# Engineering a Nanobody Against a Malassezia Protein

The target was the ribosomal protein/NADH dehydrogenase domain-containing protein from Malassezia.

Target sequence: MSSVLSKAFPAVVKEIRLHLSPTGTGSAGARKFLETNYKTIKQNNPNLPFLVREAEKTPARLIMRMERGAERDVDINALEPRAIEKKIAELLK

Starting nanobody, numbered sequentially along the chain: QVQLQESGGGLVQAGGSLRLSCAASGSISRIFAMGWYRQAPGKQREFVAISALGFGDHAGSVKGRFTISRDNAKNTVYLQMNSLEPEDTAVYYCNVQVLDKEYWGQGTQVTVSA

In silico complex, binder last:
């Protein structure tokens, strides 16, 4: 199966932000997702801001800013890495 | 605000080595990621390496020749560049991420001659 992460995100995506907790169990999947995919995302999208905000007790959330300032976001708290990838693919549709 | 000071660039012959440094200062709480990008004339900016707190070090296409390291007490990131080739010639930019913001250095020129 090809991964949504294996190529650059569509040009309409202007920024991705990921909020999570450095220690909370609800962010364990998001932390693993980053560990596994951060290099690939940075390599395939060198001009796209991919910003990670860590704060204690922060629920895991992914925010995608699109053209003209529109934002899409999804709760990824307690999701495993594969489910997070699926959510990203759904936001891109 | 965050200020970045890059150093260590210059002219080197192929096969040589350089070490880049980038020190972050100012009102800094916790730096999530520090890293390096480069841009050669006529090319798009390219990811080189990044060190993300809690998530390890990641190197791009230069893996094996370049090593990133980070001194969290000094808020400084280093790029050790070995076995340099003429195609490594570029302006190297420090990139630092604090919370939801990223900061860019002014760039340091690395020139590798044949």
């Amino acid at each position: 199966m090809s991964s949504v992460l294996s190529k650059a995100f569509p040009a309409v995506v202007k920024e991705i932000r990921l909020h999570l907790s450095p220690t909370g169990t609800g962010s364990a999947g998001a932390r693993k997702f980053l560990e596994t995919n951060y290099k690939t995302i940075k390599q395939n999208n060198p001009n796209l801001p991919f910003l990670v905000r860590e704060a204690e007790k922060t629920p895991a959330r992914l925010i995608m800013r699109m053209e003209r300032g529109a934002e899409r976001d999804v709760d990824i708290n307690a999701l495993e890495p594969r489910a997070i990838e699926k959510k990203i693919a759904e936001l891109l549709k | 605000q965050v200020q970045l000071q890059e150093s260590g660039g210059g002219l080197v012959q192929a096969g040589g080595s350089l070490r880049l440094s980038c020190a972050a200062s100012g009102s800094i709480s916790r730096i999530f990621a520090m890293g390096w990008y480069r841009q050669a004339p006529g090319k798009q900016r390219e990811f080189v390496a990044i060190s993300a707190l809690g998530f390890g070090d990641h190197a791009g296409s230069v893996k094996g020749r370049f090593t990133i390291s980070r001194d969290n007490a000094k808020n400084t990131v280093y790029l050790q560049m070995n076995s340099l080739e003429p195609e490594d010639t570029a302006v190297y930019y420090c990139n630092v991420q604090v919370l939801d913001k990223e900061y860019w250095g002014q760039g340091t020129q690395v020139t590798v001659s044949a």

All structures and binding outcomes described here were computed, and none was measured.

## Variant 1: Gln97→Leu

Gln97, in the binder's CDR3 loop, lay against target Leu51 and hydrogen-bonded to the backbone of target Val52. The predicted outcome for leucine, compared with the starting design, was a loss. The variant could not be placed reliably on the target, perhaps because a leucine side chain cannot make that hydrogen bond. The starting nanobody remained the working design.

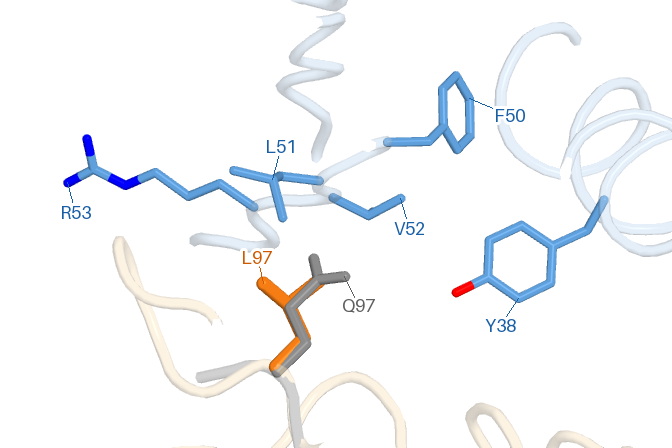
Gln97→Leu laid onto the earlier pose, with the old side chain gray, the new one orange, and target Phe50, Leu51 and Val52 blue. These views use one predicted model apiece and draw its polar contacts as dashes; the discussion ignores those that don't recur across predictions.

## Variant 2: Phe55→Trp

Phe55, in CDR2, rested on the target's helical residues Arg31, Leu34 and Glu35. Where tryptophan replaced it, modelled affinity climbed sharply. Trp55 met target Leu34, Glu35 and Tyr38, and framework Tyr37 and Phe47 gained packing along the same helix, although hydrogen bonds to target Lys39 and His19 disappeared. The larger ring probably improved the fit against the helix. This became the working design.

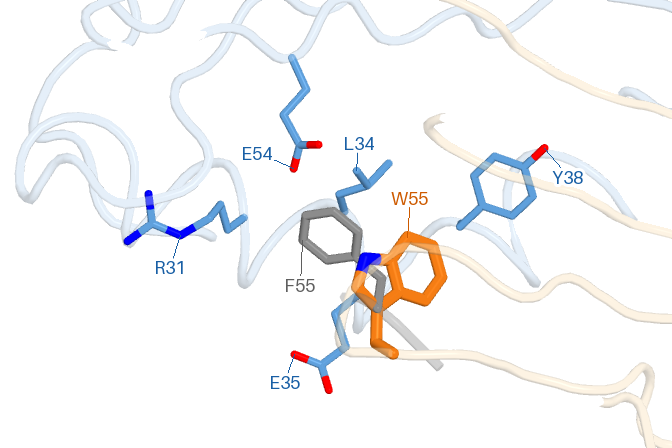
Phe55→Trp beside target Arg31, Leu34, Glu35 and Tyr38.

## Variant 3: Arg30→His, Phe32→Asp and Asp57→Ile

In CDR1, Arg30 formed a salt bridge with target Glu54, and Phe32 touched target Leu34 and Val52. In CDR2, Asp57 paired with target Lys39. In predicted binding, the combined substitutions were a large improvement over the working design, and all were carried forward.

His30 hydrogen-bonded to target Glu54, while Asp32 bonded to that residue's backbone despite their like charges. Ile57 settled against target Glu35 and Tyr38, and binder Leu53 reached target Pro22 and Glu54. New hydrogen bonds and nonpolar packing may have outweighed the lost salt bridges, but no single substitution could be credited.

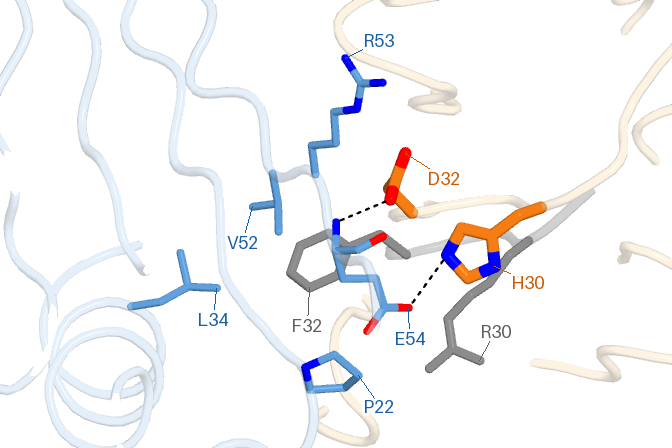
Arg30→His and Phe32→Asp near target Val52, Arg53 and Glu54.

## Variant 4: His30→Lys

Binder His30 touched and hydrogen-bonded to target Glu54. With lysine in its place, computed binding was maintained. Lys30 kept the contact without the hydrogen bond, suggesting that this bond was dispensable. His30 was retained.

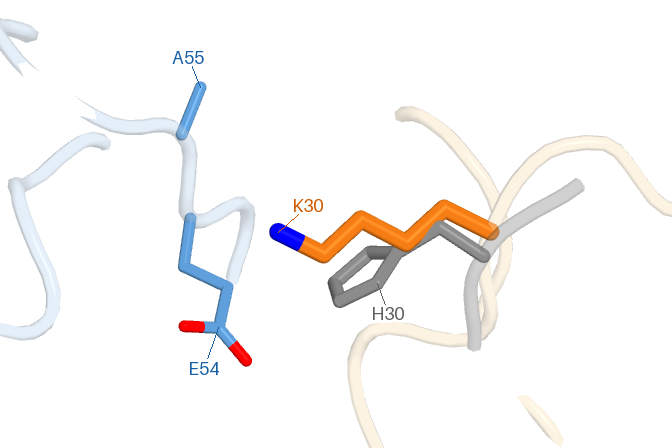
His30→Lys beside target Glu54 and Ala55.

## Variant 5: Asp100→Ser

Asp100, in CDR3, formed salt bridges with target Arg17 and Arg53 and a hydrogen bond with target His19. With serine, predicted binding came out weaker than for the working design. Ser100 only grazed these residues. A short, neutral side chain probably served this basic patch poorly, even though binder Asp32 now paired with target Arg53. Asp100 stayed.

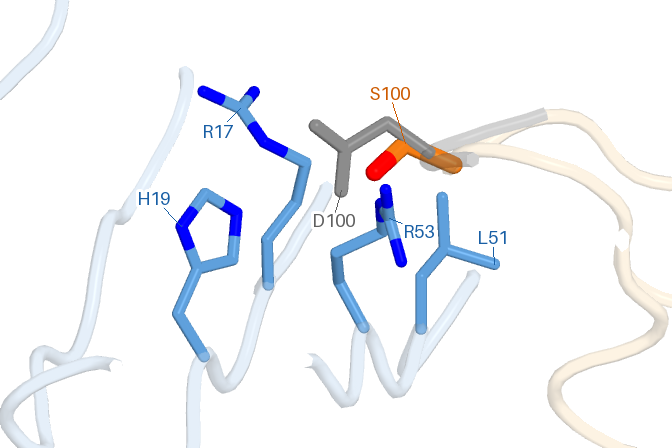
Asp100→Ser among target Arg17, His19, Leu51 and Arg53.

## Variant 6: His30→Tyr

Tyrosine next replaced binder His30, the hydrogen-bond partner of target Glu54. The computed outcome, against the working design, was a large loss. Tyr30 still bonded to Glu54 but no longer lay snugly against it, and binder Trp55 lost contact with target Arg31. The bulkier ring may have shifted the loops, though these modest changes hardly explained so large an effect. His30 was kept.

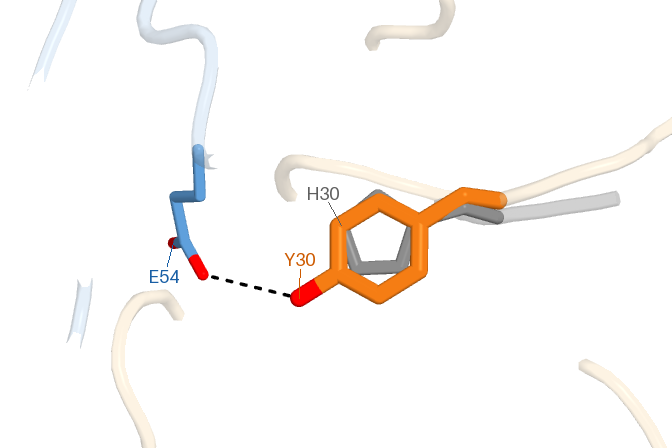
His30→Tyr beside target Glu54.

## Variant 7: Ile50→Ala, His58→Gln and Asp100→Trp

In CDR2, Ile50 touched target Tyr38 and His58 skimmed target Lys39, while CDR3 Asp100 engaged the basic patch. Where all three were replaced, predicted affinity fell steeply, and the variant was set aside.

Ala50 still reached Tyr38, and Gln58 found no lasting partner. Trp100 spread across the target's strands but could not form aspartate's salt bridges, and binder His30 lost its hold on target Glu54. Removing the charge plausibly contributed, as in variant 5, but its share was unresolved.

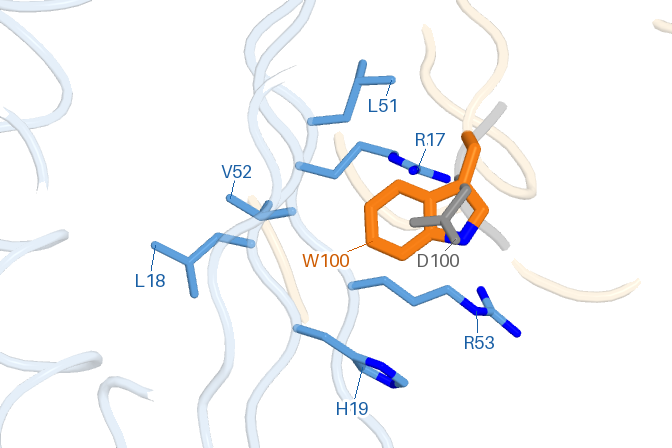
Asp100→Trp among target Arg17, His19, Leu51, Val52 and Arg53.

## Variant 8: Asp32→Ile, Leu99→Pro and Asp100→Ser

Binder Asp32 bonded to the backbone of target Glu54, CDR3 Leu99 brushed target Arg53, and Asp100 paired with target Arg17 and Arg53. With these substitutions applied, binding was predicted to be greatly reduced. No dependable bound arrangement emerged. Serine had already been unfavorable alone, and losing Asp32 or constraining CDR3 with proline may have added to the cost. None was adopted.

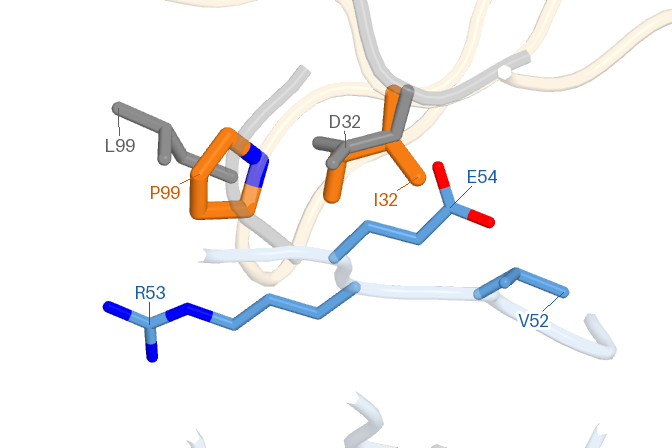
Asp32→Ile and Leu99→Pro near target Val52, Arg53 and Glu54.

## Variant 9: Asp32→Ile

Besides its hydrogen bond to the target backbone, binder Asp32 touched target Val52 and Arg53. With isoleucine as the only change, modelled binding came out far weaker than for the working design, and the binding geometry was uncertain. This substitution was therefore sufficient for a large loss, probably because a branched hydrocarbon could not replace the polar contact. Asp32 remained.

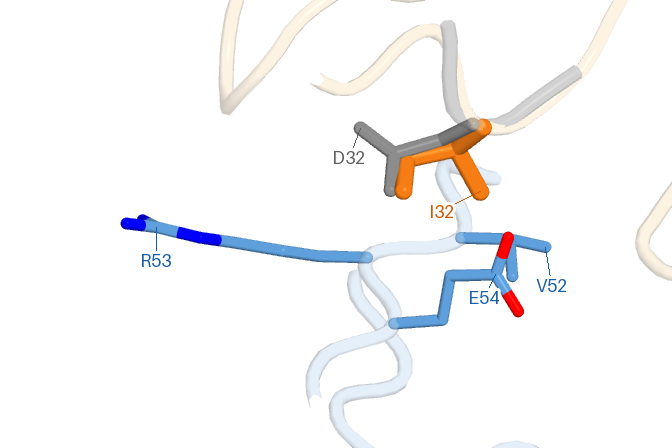
Asp32→Ile laid onto the earlier pose beside target Val52, Arg53 and Glu54.

## Variant 10: Leu99→Gln

Binder Leu99 made only glancing contact with target Arg53. In predicted binding, glutamine was neither a gain nor a loss. Gln99 lay more fully against the arginine, but this peripheral contact apparently added little. Leu99 was kept.

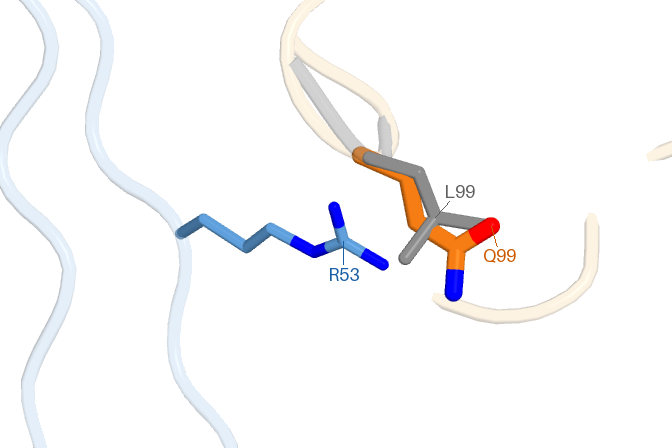
Leu99→Gln beside target Arg53.

## Variant 11: Trp55→Met

In the working design, Trp55 covered target Arg31, Leu34 and Glu35. The computed outcome for methionine was a gain. Met55 itself touched only Glu35, but binder Leu53 now reached target Val52, binder Ile57 reached target Leu34, and binder Asp32 no longer sat close to the like charge of target Glu54. A slimmer, flexible side chain may have let its neighbors settle, so size alone could not explain this position's preferences. This became the working design.

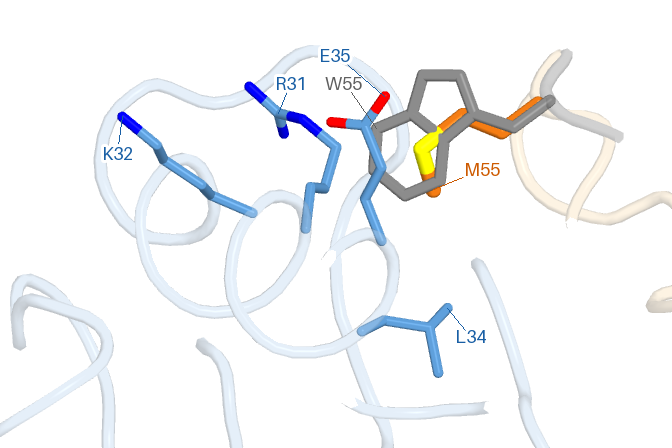
Trp55→Met beside target Arg31, Lys32, Leu34 and Glu35.

## Variant 12: Leu53→Phe, Ile57→Asp and Leu99→Gln

CDR2 Leu53 nestled among target Leu20, Pro22, Val52 and Glu54. Binder Ile57 lay on target Leu34 and Tyr38, and Leu99 grazed target Arg53. Where these substitutions were made, modelled affinity dropped sharply, and the working design stood.

Phe53 kept only Pro22, Asp57 had no stable contact, and Gln99 leaned on Arg53. Binder His30 also parted from target Glu54. Because Gln99 had been neutral earlier, disrupted CDR2 packing was the likelier cause, although positions 53 and 57 could not be separated.

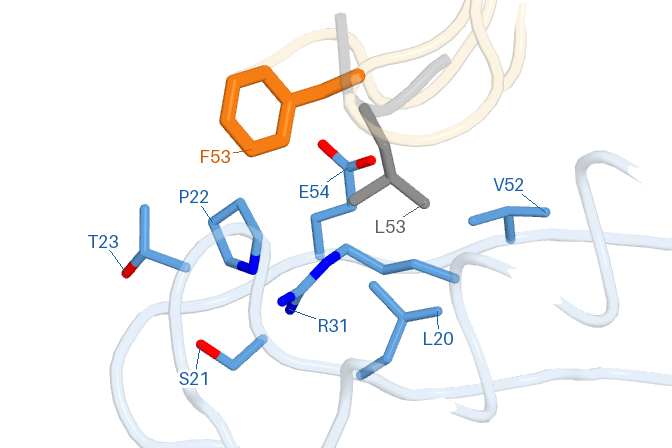
Leu53→Phe near target Leu20, Pro22, Val52 and Glu54.

## Variant 13: His58→Leu

Binder His58 scarcely reached target Lys39. With leucine substituted, binding was expected to be maintained. Leu58 made the same faint contact, suggesting that neither side chain contributed much. His58 stayed.

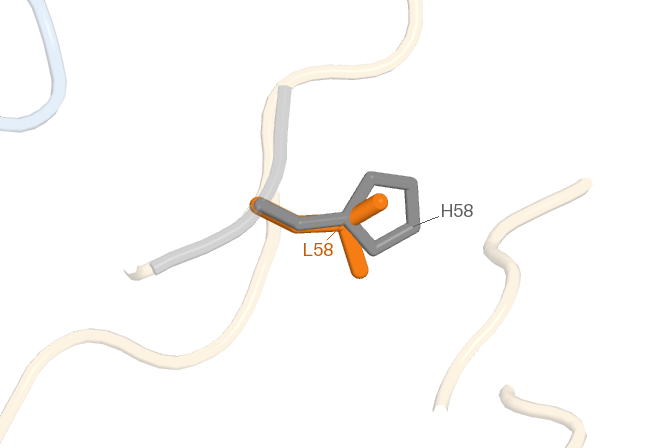
His58→Leu, with no target residue near enough to be drawn.

## Variant 14: Lys101→Arg

Lys101, in CDR3, lightly touched target Leu51. With arginine, computed binding came out about equal to that of the working design. Arg101 preserved both the positive charge and the marginal contact, which probably explained the tolerance. Lys101 was retained.

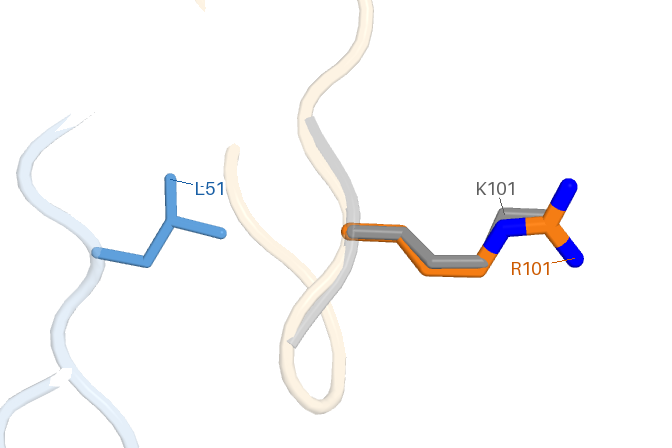
Lys101→Arg beside target Leu51.

## Variant 15: Asp32→Lys

Binder Asp32 still lay against target Val52 and Arg53 and bonded to the backbone of Glu54. In predicted binding, lysine was a step backward from the working design. Lys32 touched target Glu54 but lost aspartate's interactions, and binder His30 disengaged. Accepting a backbone hydrogen bond, which the lysine side chain cannot do, apparently mattered more than complementing the glutamate's charge. Asp32 was kept.

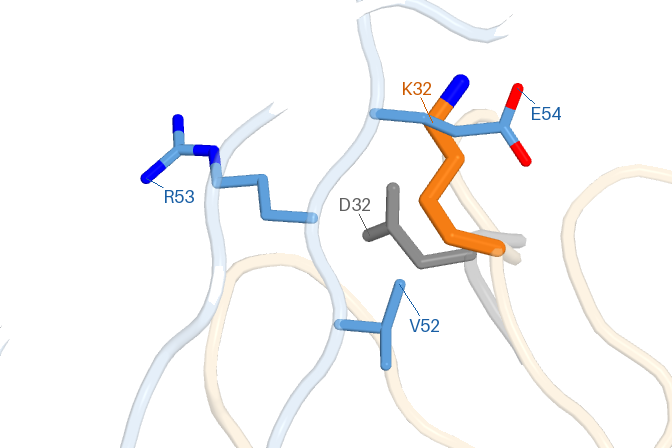
Asp32→Lys beside target Val52, Arg53 and Glu54.

## Variant 16: Leu99→Ile

Binder Leu99, just within reach of target Arg53, was exchanged for its isomer. The modelled outcome was essentially no change. Ile99 made fuller contact with the arginine, as glutamine had, again suggesting that packing here mattered little. Leu99 remained.

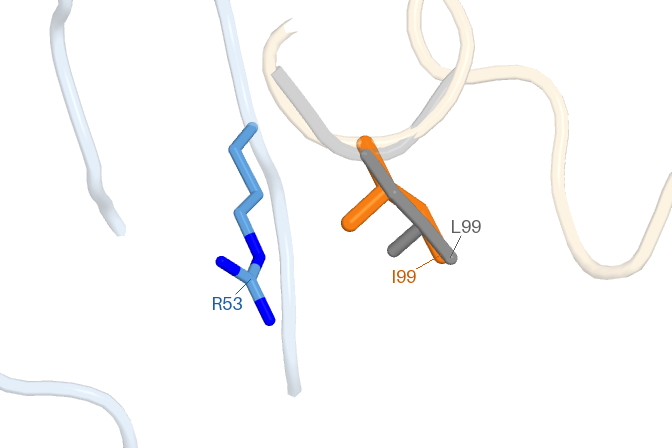
Leu99→Ile beside target Arg53.

## Variant 17: Leu53→Tyr, Ile57→Lys and Gln97→Trp

Binder Leu53 occupied the site around target Leu20 and Pro22, and Ile57 covered target Leu34 and Tyr38. Binder Gln97 hydrogen-bonded to the backbone of target Phe50 and Val52. Where all three were substituted, predicted affinity plunged, and no trustworthy complex was obtained. Crowding, a charge on a nonpolar surface and lost backbone bonds were all possible causes. The variant was discarded.

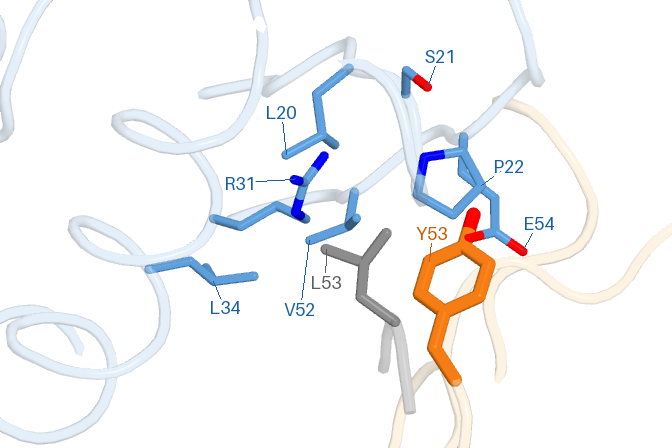
Leu53→Tyr laid onto the earlier pose near target Leu20, Pro22, Val52 and Glu54.

## Variant 18: Ile50→Phe, Leu53→Val and Gln97→Met

Binder Ile50 adjoined target Tyr38, Leu53 sat by target Leu20 and Pro22, and Gln97 bonded to the target's strand backbone. With these substitutions applied, computed binding was greatly reduced. The nanobody's placement was too uncertain to assign contacts. Methionine, like leucine in variant 1, lacked glutamine's amide, but altered shapes at positions 50 and 53 could also have been responsible. None was carried forward.

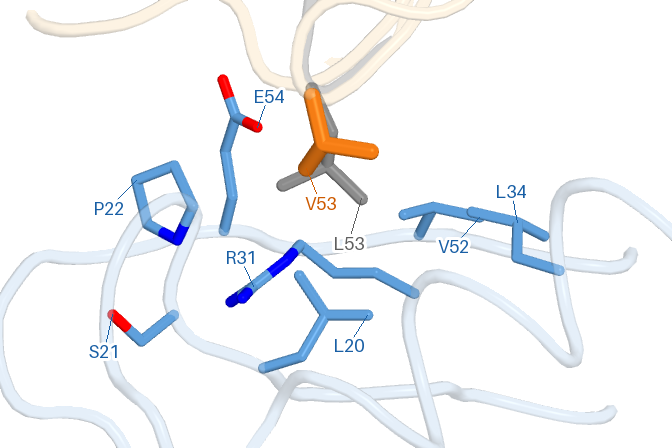
Leu53→Val near target Leu20, Pro22, Val52 and Glu54.

## Variant 19: Ile57→Tyr

Binder Ile57 rested on target Leu34 and Tyr38. With tyrosine, predicted binding came out far weaker than for the working design. Tyr57 gave up both contacts and touched target Glu35 instead, suggesting that its long, rigid side chain did not fit where isoleucine had. Ile57 was retained.

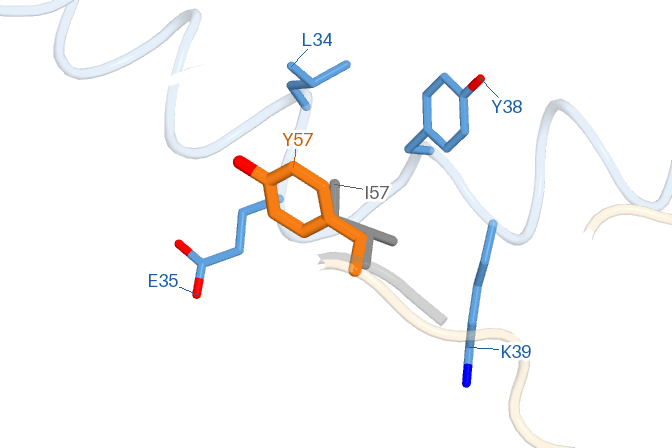
Ile57→Tyr beside target Leu34, Glu35, Tyr38 and Lys39.

## The final design

Variant 11 was the best design overall, carrying Arg30→His, Phe32→Asp, Phe55→Met and Asp57→Ile. It was predicted to bind far better than the starting nanobody, and its interface was modelled with confidence.

Final sequence: QVQLQESGGGLVQAGGSLRLSCAASGSISHIDAMGWYRQAPGKQREFVAISALGMGIHAGSVKGRFTISRDNAKNTVYLQMNSLEPEDTAVYYCNVQVLDKEYWGQGTQVTVSA

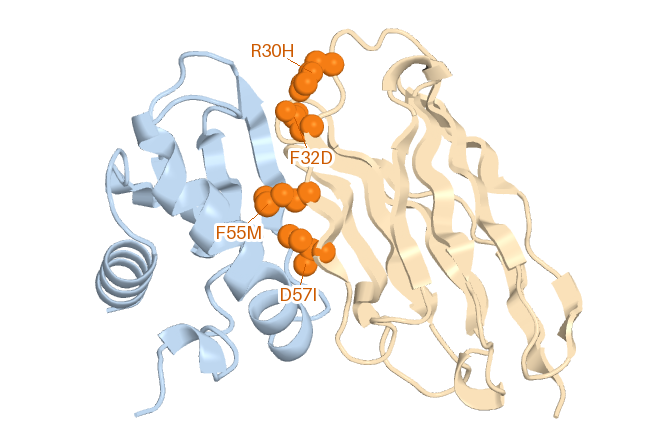
The final complex, with the target pale blue, the binder pale orange and the side chains that differ from the start as orange spheres.

## What the target wants from a binder

Along the target's strands, the predictions favored precisely placed polar groups. Binder Asp32 and Gln97 hydrogen-bonded to the backbone, and Asp100 supplied a negative charge to target Arg17 and Arg53. Every replacement tried at these positions was unfavorable. Position 30, beside target Glu54, accepted histidine or lysine.

Along the helix and the neighboring nonpolar surface, the predictions favored medium-sized hydrophobic side chains in CDR2. Methionine was preferred at 55, although tryptophan had surpassed phenylalanine, and isoleucine was preferred at 57. Ile50 and Leu53 also made nonpolar contacts but were changed only in combinations. Framework Tyr37 and Phe47 lay against the helix and were never varied.

Binder positions 58, 99 and 101 tolerated the single substitutions tried, without benefit. The predictions argued against tyrosine at 30 or 57, isoleucine or lysine at 32, and removal of either the amide at 97 or the charge at 100.